# Reading a nanobody interface, side chain by side chain

The starting design is a nanobody modelled against a T9SS type A sorting domain-containing protein from a Rhodothermales bacterium. The structures and binding effects described here may be plausible, but all are computed rather than measured.

Target sequence: MPVRTLALVCLVVLASCDTADLQNDFLEEARRAPSGVTVTNANGAIISVDDDDWRTAPLFTGKVIVEPAYPNPVSGGLVTLPIRILQFDDVTGGLFVRAFNGSNQLITLAEALDTSSPGVYTISINPGLLSAVGLHRLFLQDFLGEIVSYGDLRIE

Starting nanobody: QVQLVESGGGLVQAGGTLKLSCAASGSISSLNLLAWYRQAPGKQRELVASITSGGATPYADSVKGRFTISKDNAENTLYLRMNSLKPEDTAVYYCKAIRRVGLSYYNYWGQGTQVTVSS

Predicted complex (target, then binder):
């Protein structure tokens, strides 16, 4: 319970004084190996949840909500990542979906360039750009590469 | 603190050309994003074009091929050259900049300049 107790103390004292530490913890988790997927069908219905997937990074809390990618697993075709931006200018300069390929290079799979307005956005991801079956960690990043969210995609 | 002041707006006939300028009170070379936005009456403000620190220049679909964004770091000025203007381009045009320091994002907006395109 020490992590939960620390988070409660941060909420009582000042949220802004802990945001950098919480963001760094989130980034450490994002760098770990993929652990499992939130399973979804072609229509976006959630079949089972992996609690680590598609959480919003502390720096973007109250600004961005990410819904589970679908379909997941994917076997051919495109994957949809639904995103809600809550207020004008909460996310500026675009959002980018990136993943490491088989050569350990971070590549851009998809992007949404005009994200300055509030509303619902859908990003269409082509898993074929990864050229490999298996479990992949996807990163949602802002225009400066700051991680907004992450989640795991299973390619079959 | 960065102050942005737009100029170059005005009344122009359809098919005409305007060049907007945005003068910055400090160095623009340290800014992570420079952009032009516009807002027509009764509509939400929308992105027109931007320059990222990496040099990418995305444009809104409605202006691609007609508008060109550019900057001059020595003059600390952002430009928007608008060719083949249409009545639908009528709006207040705003300059925007973003600077990131650590984890803090600083957003700077100009006051805007009116562009009116008559048919």

Numbering is sequential along each chain, with no antibody scheme applied. The nanobody lies mainly against target loops. Its CDR1 and CDR3 gather around the target's F143 and L144, and CDR3 also reaches the acidic D89, D142 and E146. CDR2 meets the target's L113, while the framework rests against target F88 and S116.

## 1. L103A

Give me a call on L103A: keep, cut, or indifferent?

Prediction: Cut; modelled binding worsens. The binder's L103, in CDR3, lies against target A20, Q23 and L59. With alanine, no reliable pose emerges, perhaps because a methyl group is too short to cover that patch.

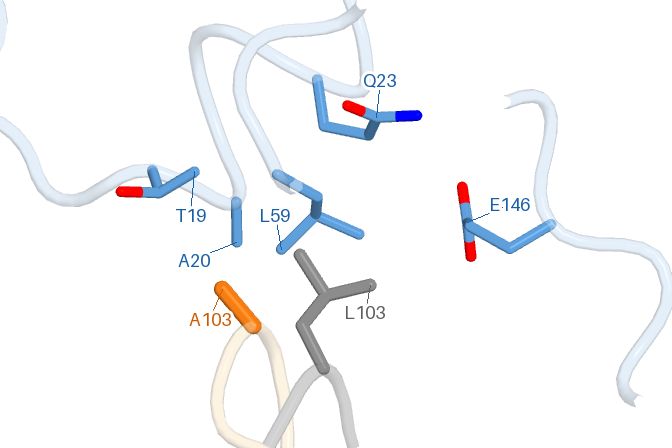
L103A beside target A20, Q23 and L59, with the old side chain gray, the new one orange and target residues blue. Only one of the repeated predictions is pictured each time, with dashes for its possible hydrogen bonds; a bond that most other predictions lack is treated as absent in the text.

## 2. L33I

Does L33I favour binding or disfavour it?

Prediction: It strongly disfavours modelled binding. The binder's L33, in CDR1, touches the ring of target F143, and the variant has no dependable pose. Isoleucine is just as large and nonpolar but branches nearer the backbone, which suggests that shape matters here.

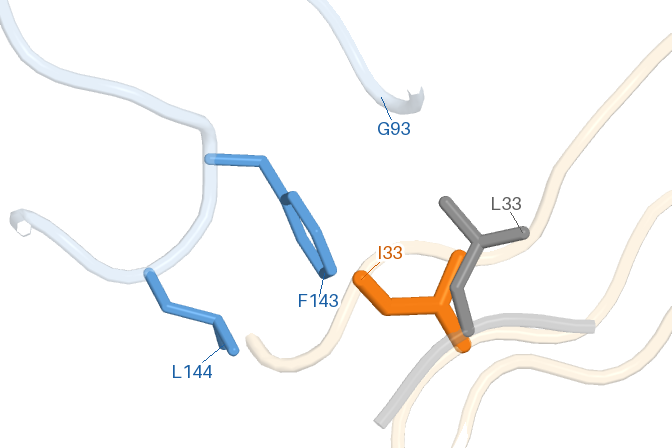
L33I laid onto the earlier design's pose, near target G93, F143 and L144.

## 3. T52I

Where does the T52I variant land relative to the running best?

Prediction: Above it in computed binding. The binder's T52, in CDR2, has no lasting contact with the target, whereas isoleucine reaches target G93 and F143. Trading a hydroxyl for more hydrocarbon plausibly buries more of the aromatic ring. T52I is carried forward.

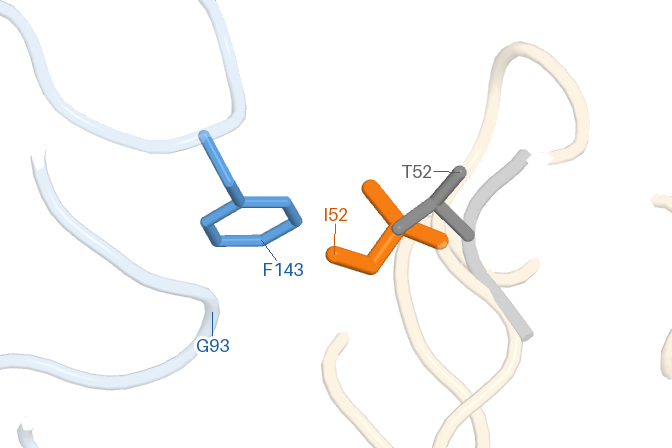
T52I with target G93 and F143.

## 4. K96H

Should K96H be kept or cut, or does it make no difference?

Prediction: Cut; modelled binding is far worse. The binder's K96, at the base of CDR3, forms a salt bridge with target D89 and a hydrogen bond with target T92. The variant cannot be placed with confidence. Histidine is shorter and mostly uncharged at neutral pH, so it probably cannot sustain those bonds.

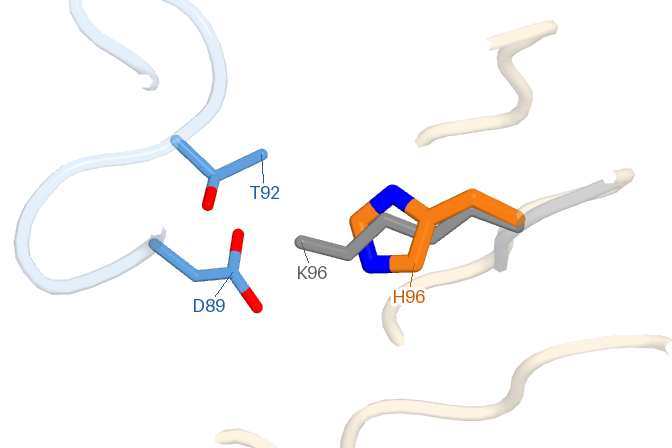
K96H laid onto the earlier design's pose, near target D89 and T92.

## 5. N32D

Is binding favoured or disfavoured by N32D?

Prediction: Disfavoured, in the model. The binder's N32, in CDR1, sits against target F143 and L144, but aspartate retains only L144. Since the two side chains are similar in shape, the likely cost is a negative charge beside nonpolar groups on an already acidic loop.

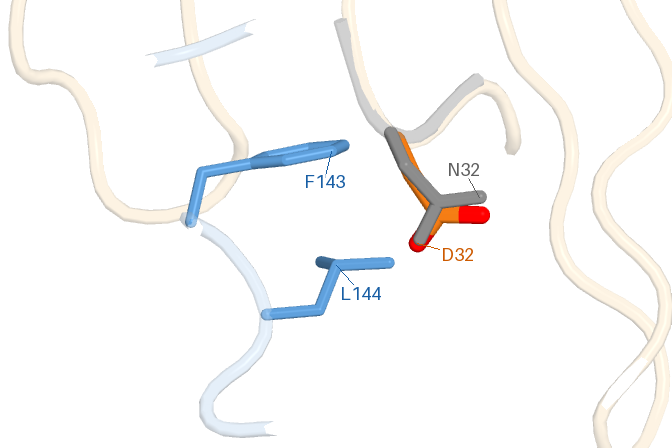
N32D with target F143 and L144.

## 6. I98V and Y105F

Where does the variant with I98V and Y105F land against the running best?

Prediction: Far below it in computed binding. In CDR3, the binder's I98 touches target T92 and F143, while its Y105 hydrogen-bonds to target D142 and leans on L144. The variant yields no trustworthy pose. Valine removes a carbon and phenylalanine removes a hydroxyl, and either loss, or both, could be responsible.

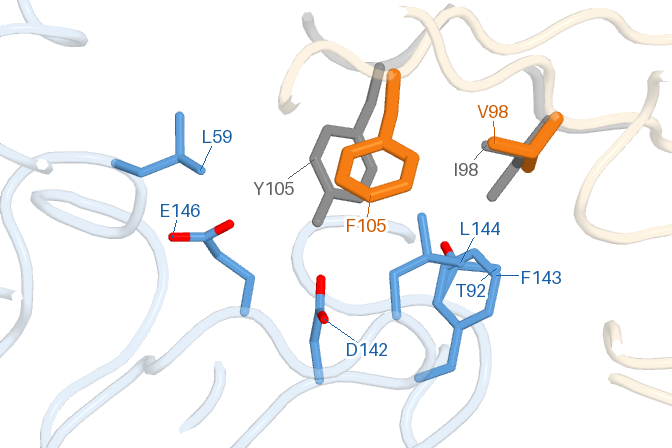
I98V and Y105F laid onto the earlier design's pose, near target T92, D142, F143 and L144.

## 7. N32S and L33I

What is the call on N32S with L33I: keep, cut, or indifferent?

Prediction: Cut; modelled binding worsens sharply. In the running best, the binder's N32 meets target F143 and L144, and its L33 meets target T92 and F143. No clear pose is found with both replaced. L33I alone was very costly in the starting design, so the effect of the smaller serine remains unknown.

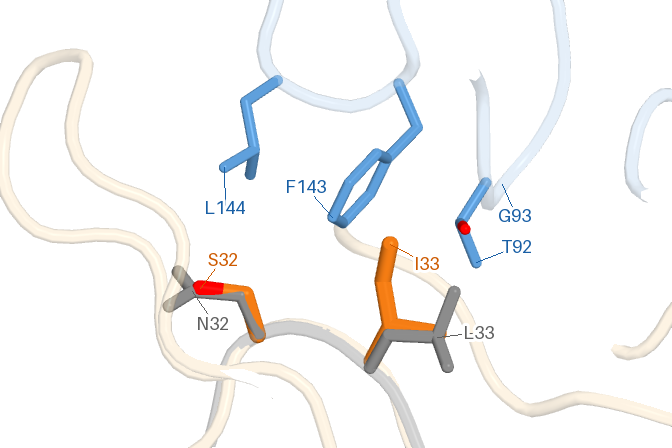
N32S and L33I laid onto the earlier design's pose, near target T92, F143 and L144.

## 8. R100Q and Y105F

Do R100Q and Y105F together favour binding or disfavour it?

Prediction: They heavily disfavour computed binding. The binder's R100, in CDR3, lies along target L144 and forms a salt bridge with E146. Glutamine lacks its charge, and phenylalanine lacks the hydroxyl that binder Y105 offers target D142. The pose becomes uncertain, though this pair cannot show which replacement matters more.

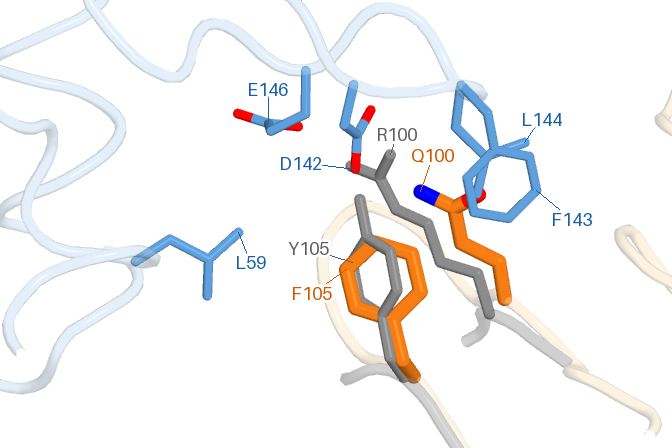
R100Q and Y105F laid onto the earlier design's pose, near target D142, L144 and E146.

## 9. L33V

How does the L33V variant compare with the running best?

Prediction: It falls far below in modelled binding. The binder's L33 nestles against target T92 and F143, and valine gives no convincing pose. Like isoleucine, valine branches at the first side-chain carbon. Both results suggest that this site suits leucine's more distant branch.

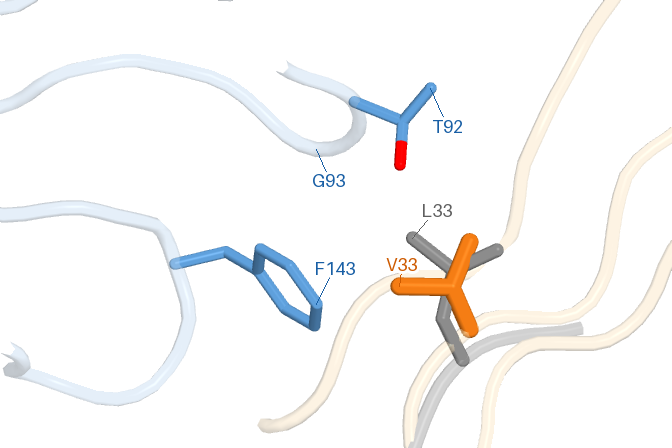
L33V with target T92, G93 and F143.

## 10. N107L

Keep, cut, or indifferent: which fits N107L?

Prediction: Cut; computed binding is much worse. The binder's N107, in CDR3, only grazes target D89, yet the leucine variant has no reliable pose. So faint a contact does not explain so large a loss, although asparagine might help shape the loop.

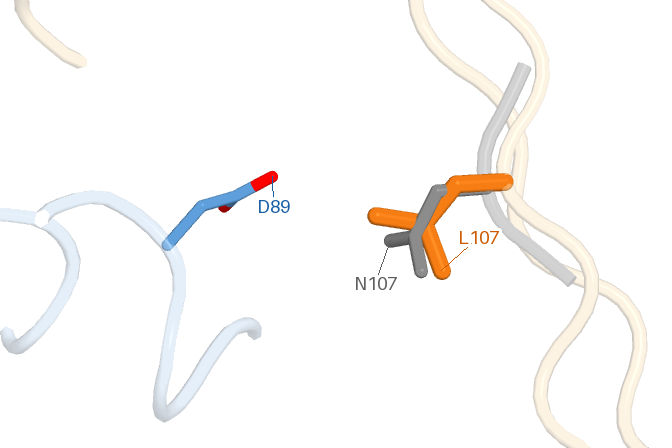
N107L with target D89.

## 11. S53D and Y105F

Does pairing S53D with Y105F favour or disfavour binding?

Prediction: It greatly disfavours modelled binding. The binder's S53, in CDR2, just brushes target L144, and its Y105 bonds to target D142. The variant's placement is unresolved. Aspartate could be unwelcome near this acidic loop, or the missing tyrosine hydroxyl could matter. Y105F has now featured in several poor variants, but never alone.

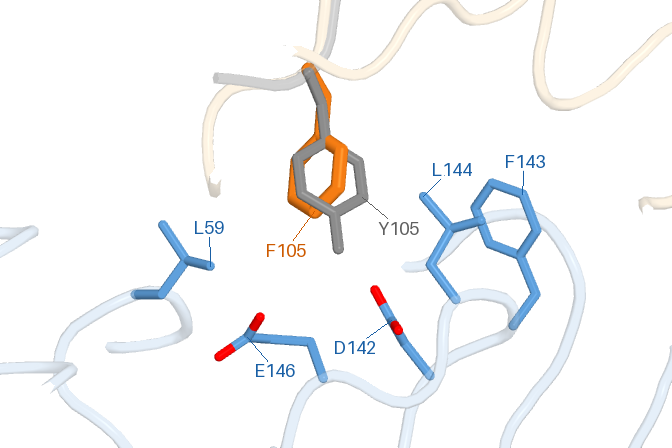
Y105F laid onto the earlier design's pose, near target D142, F143 and L144.

## 12. R100Q

Where does R100Q on its own land relative to the running best?

Prediction: Far below it in computed binding. The binder's R100 touches target L144 and pairs with E146, while the glutamine variant lacks a dependable pose. This replacement is therefore enough for a large predicted loss without Y105F, probably because a shorter, neutral side chain cannot form the salt bridge.

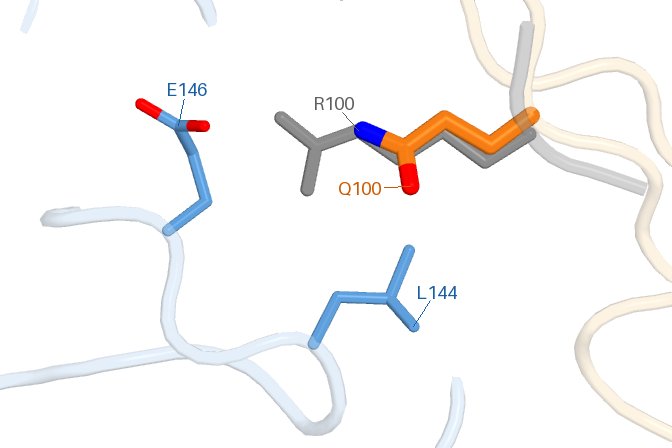
R100Q with target L144 and E146.

## 13. N32M

Give me a call on N32M: keep, cut, or indifferent?

Prediction: Cut; modelled binding worsens greatly. The binder's N32 adjoins target F143 and L144, which might seem to invite methionine, but no credible pose results. Taken with N32D, this suggests a site that prefers a compact, neutral amide to either extra length or negative charge.

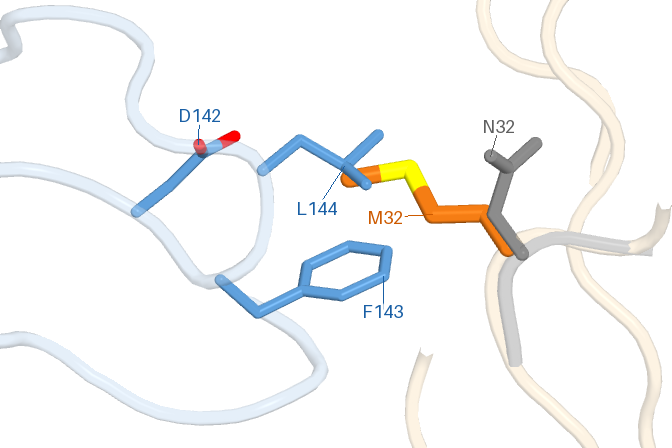
N32M laid onto the earlier design's pose, near target D142, F143 and L144.

## 14. A56P and L103I

Do A56P and L103I together favour binding or disfavour it?

Prediction: They favour modelled binding. The binder's A56, in CDR2, makes no consistent contact, whereas proline reaches target L113 and may also stiffen the loop. In CDR3, isoleucine keeps leucine's contact with target A20 and trades Q23 and L59 for T19. Unlike alanine, it preserves the nonpolar bulk. Neither replacement can be credited separately, and both are carried forward.

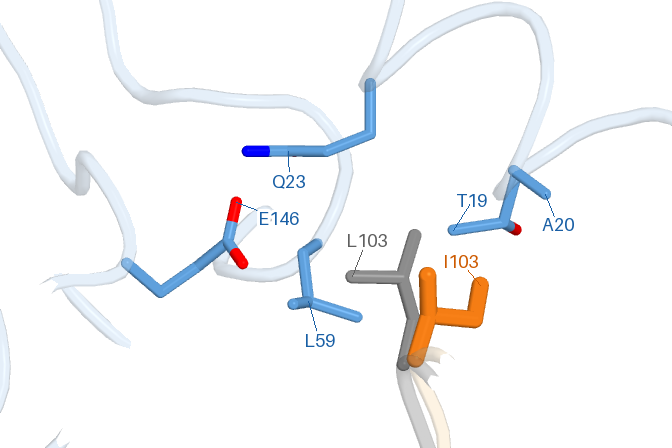
L103I with target T19, A20, Q23 and L59.

## 15. P58S

Where does the P58S variant land relative to the running best?

Prediction: Below it in computed binding. The binder's P58, in CDR2, rests against target L113, which serine only skims. A small polar side chain is probably a poorer partner for leucine than proline's nonpolar ring.

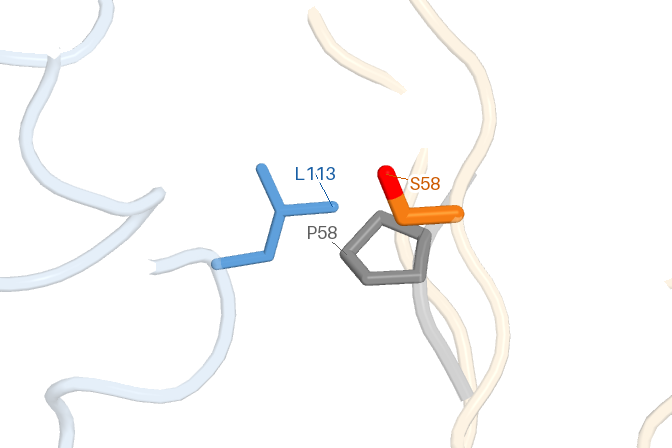
P58S with target L113.

## What the target wants from a binder

The best design overall carries T52I, A56P and L103I. Its predicted binding is far better than the starting design's, and its interface is modelled with moderate confidence.

Final nanobody: QVQLVESGGGLVQAGGTLKLSCAASGSISSLNLLAWYRQAPGKQRELVASIISGGPTPYADSVKGRFTISKDNAENTLYLRMNSLKPEDTAVYYCKAIRRVGISYYNYWGQGTQVTVSS

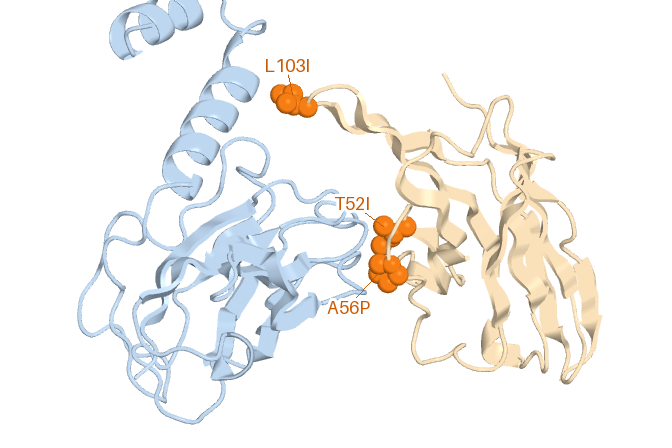
The whole final complex, with the target pale blue, the binder pale orange and the side chains that differ from the start as orange spheres.

The predictions favour closely fitted cover over target F143 and L144. The binder supplies it with a compact amide at 32, leucine at 33 and isoleucine at 52, alongside I98 and Y105, neither of which was tested alone. They also favour long, positively charged side chains: binder K96 for target D89 and T92, and binder R100 for target E146.

Elsewhere, the preferred design sets binder P56 and P58 against target L113, and a bulky nonpolar residue at binder 103 against the helical target residues T19 and A20. Framework contacts with target F88, D114 and S116 complete the interface, but their importance is untested.

In the binder, the predictions argue against isoleucine or valine at 33, aspartate or methionine at 32, and small side chains at 58 or 103. They also discourage giving up the charge at 96 or 100 and placing leucine at 107. Keeping the Y105 hydroxyl for target D142 is prudent, though its contribution is not isolated.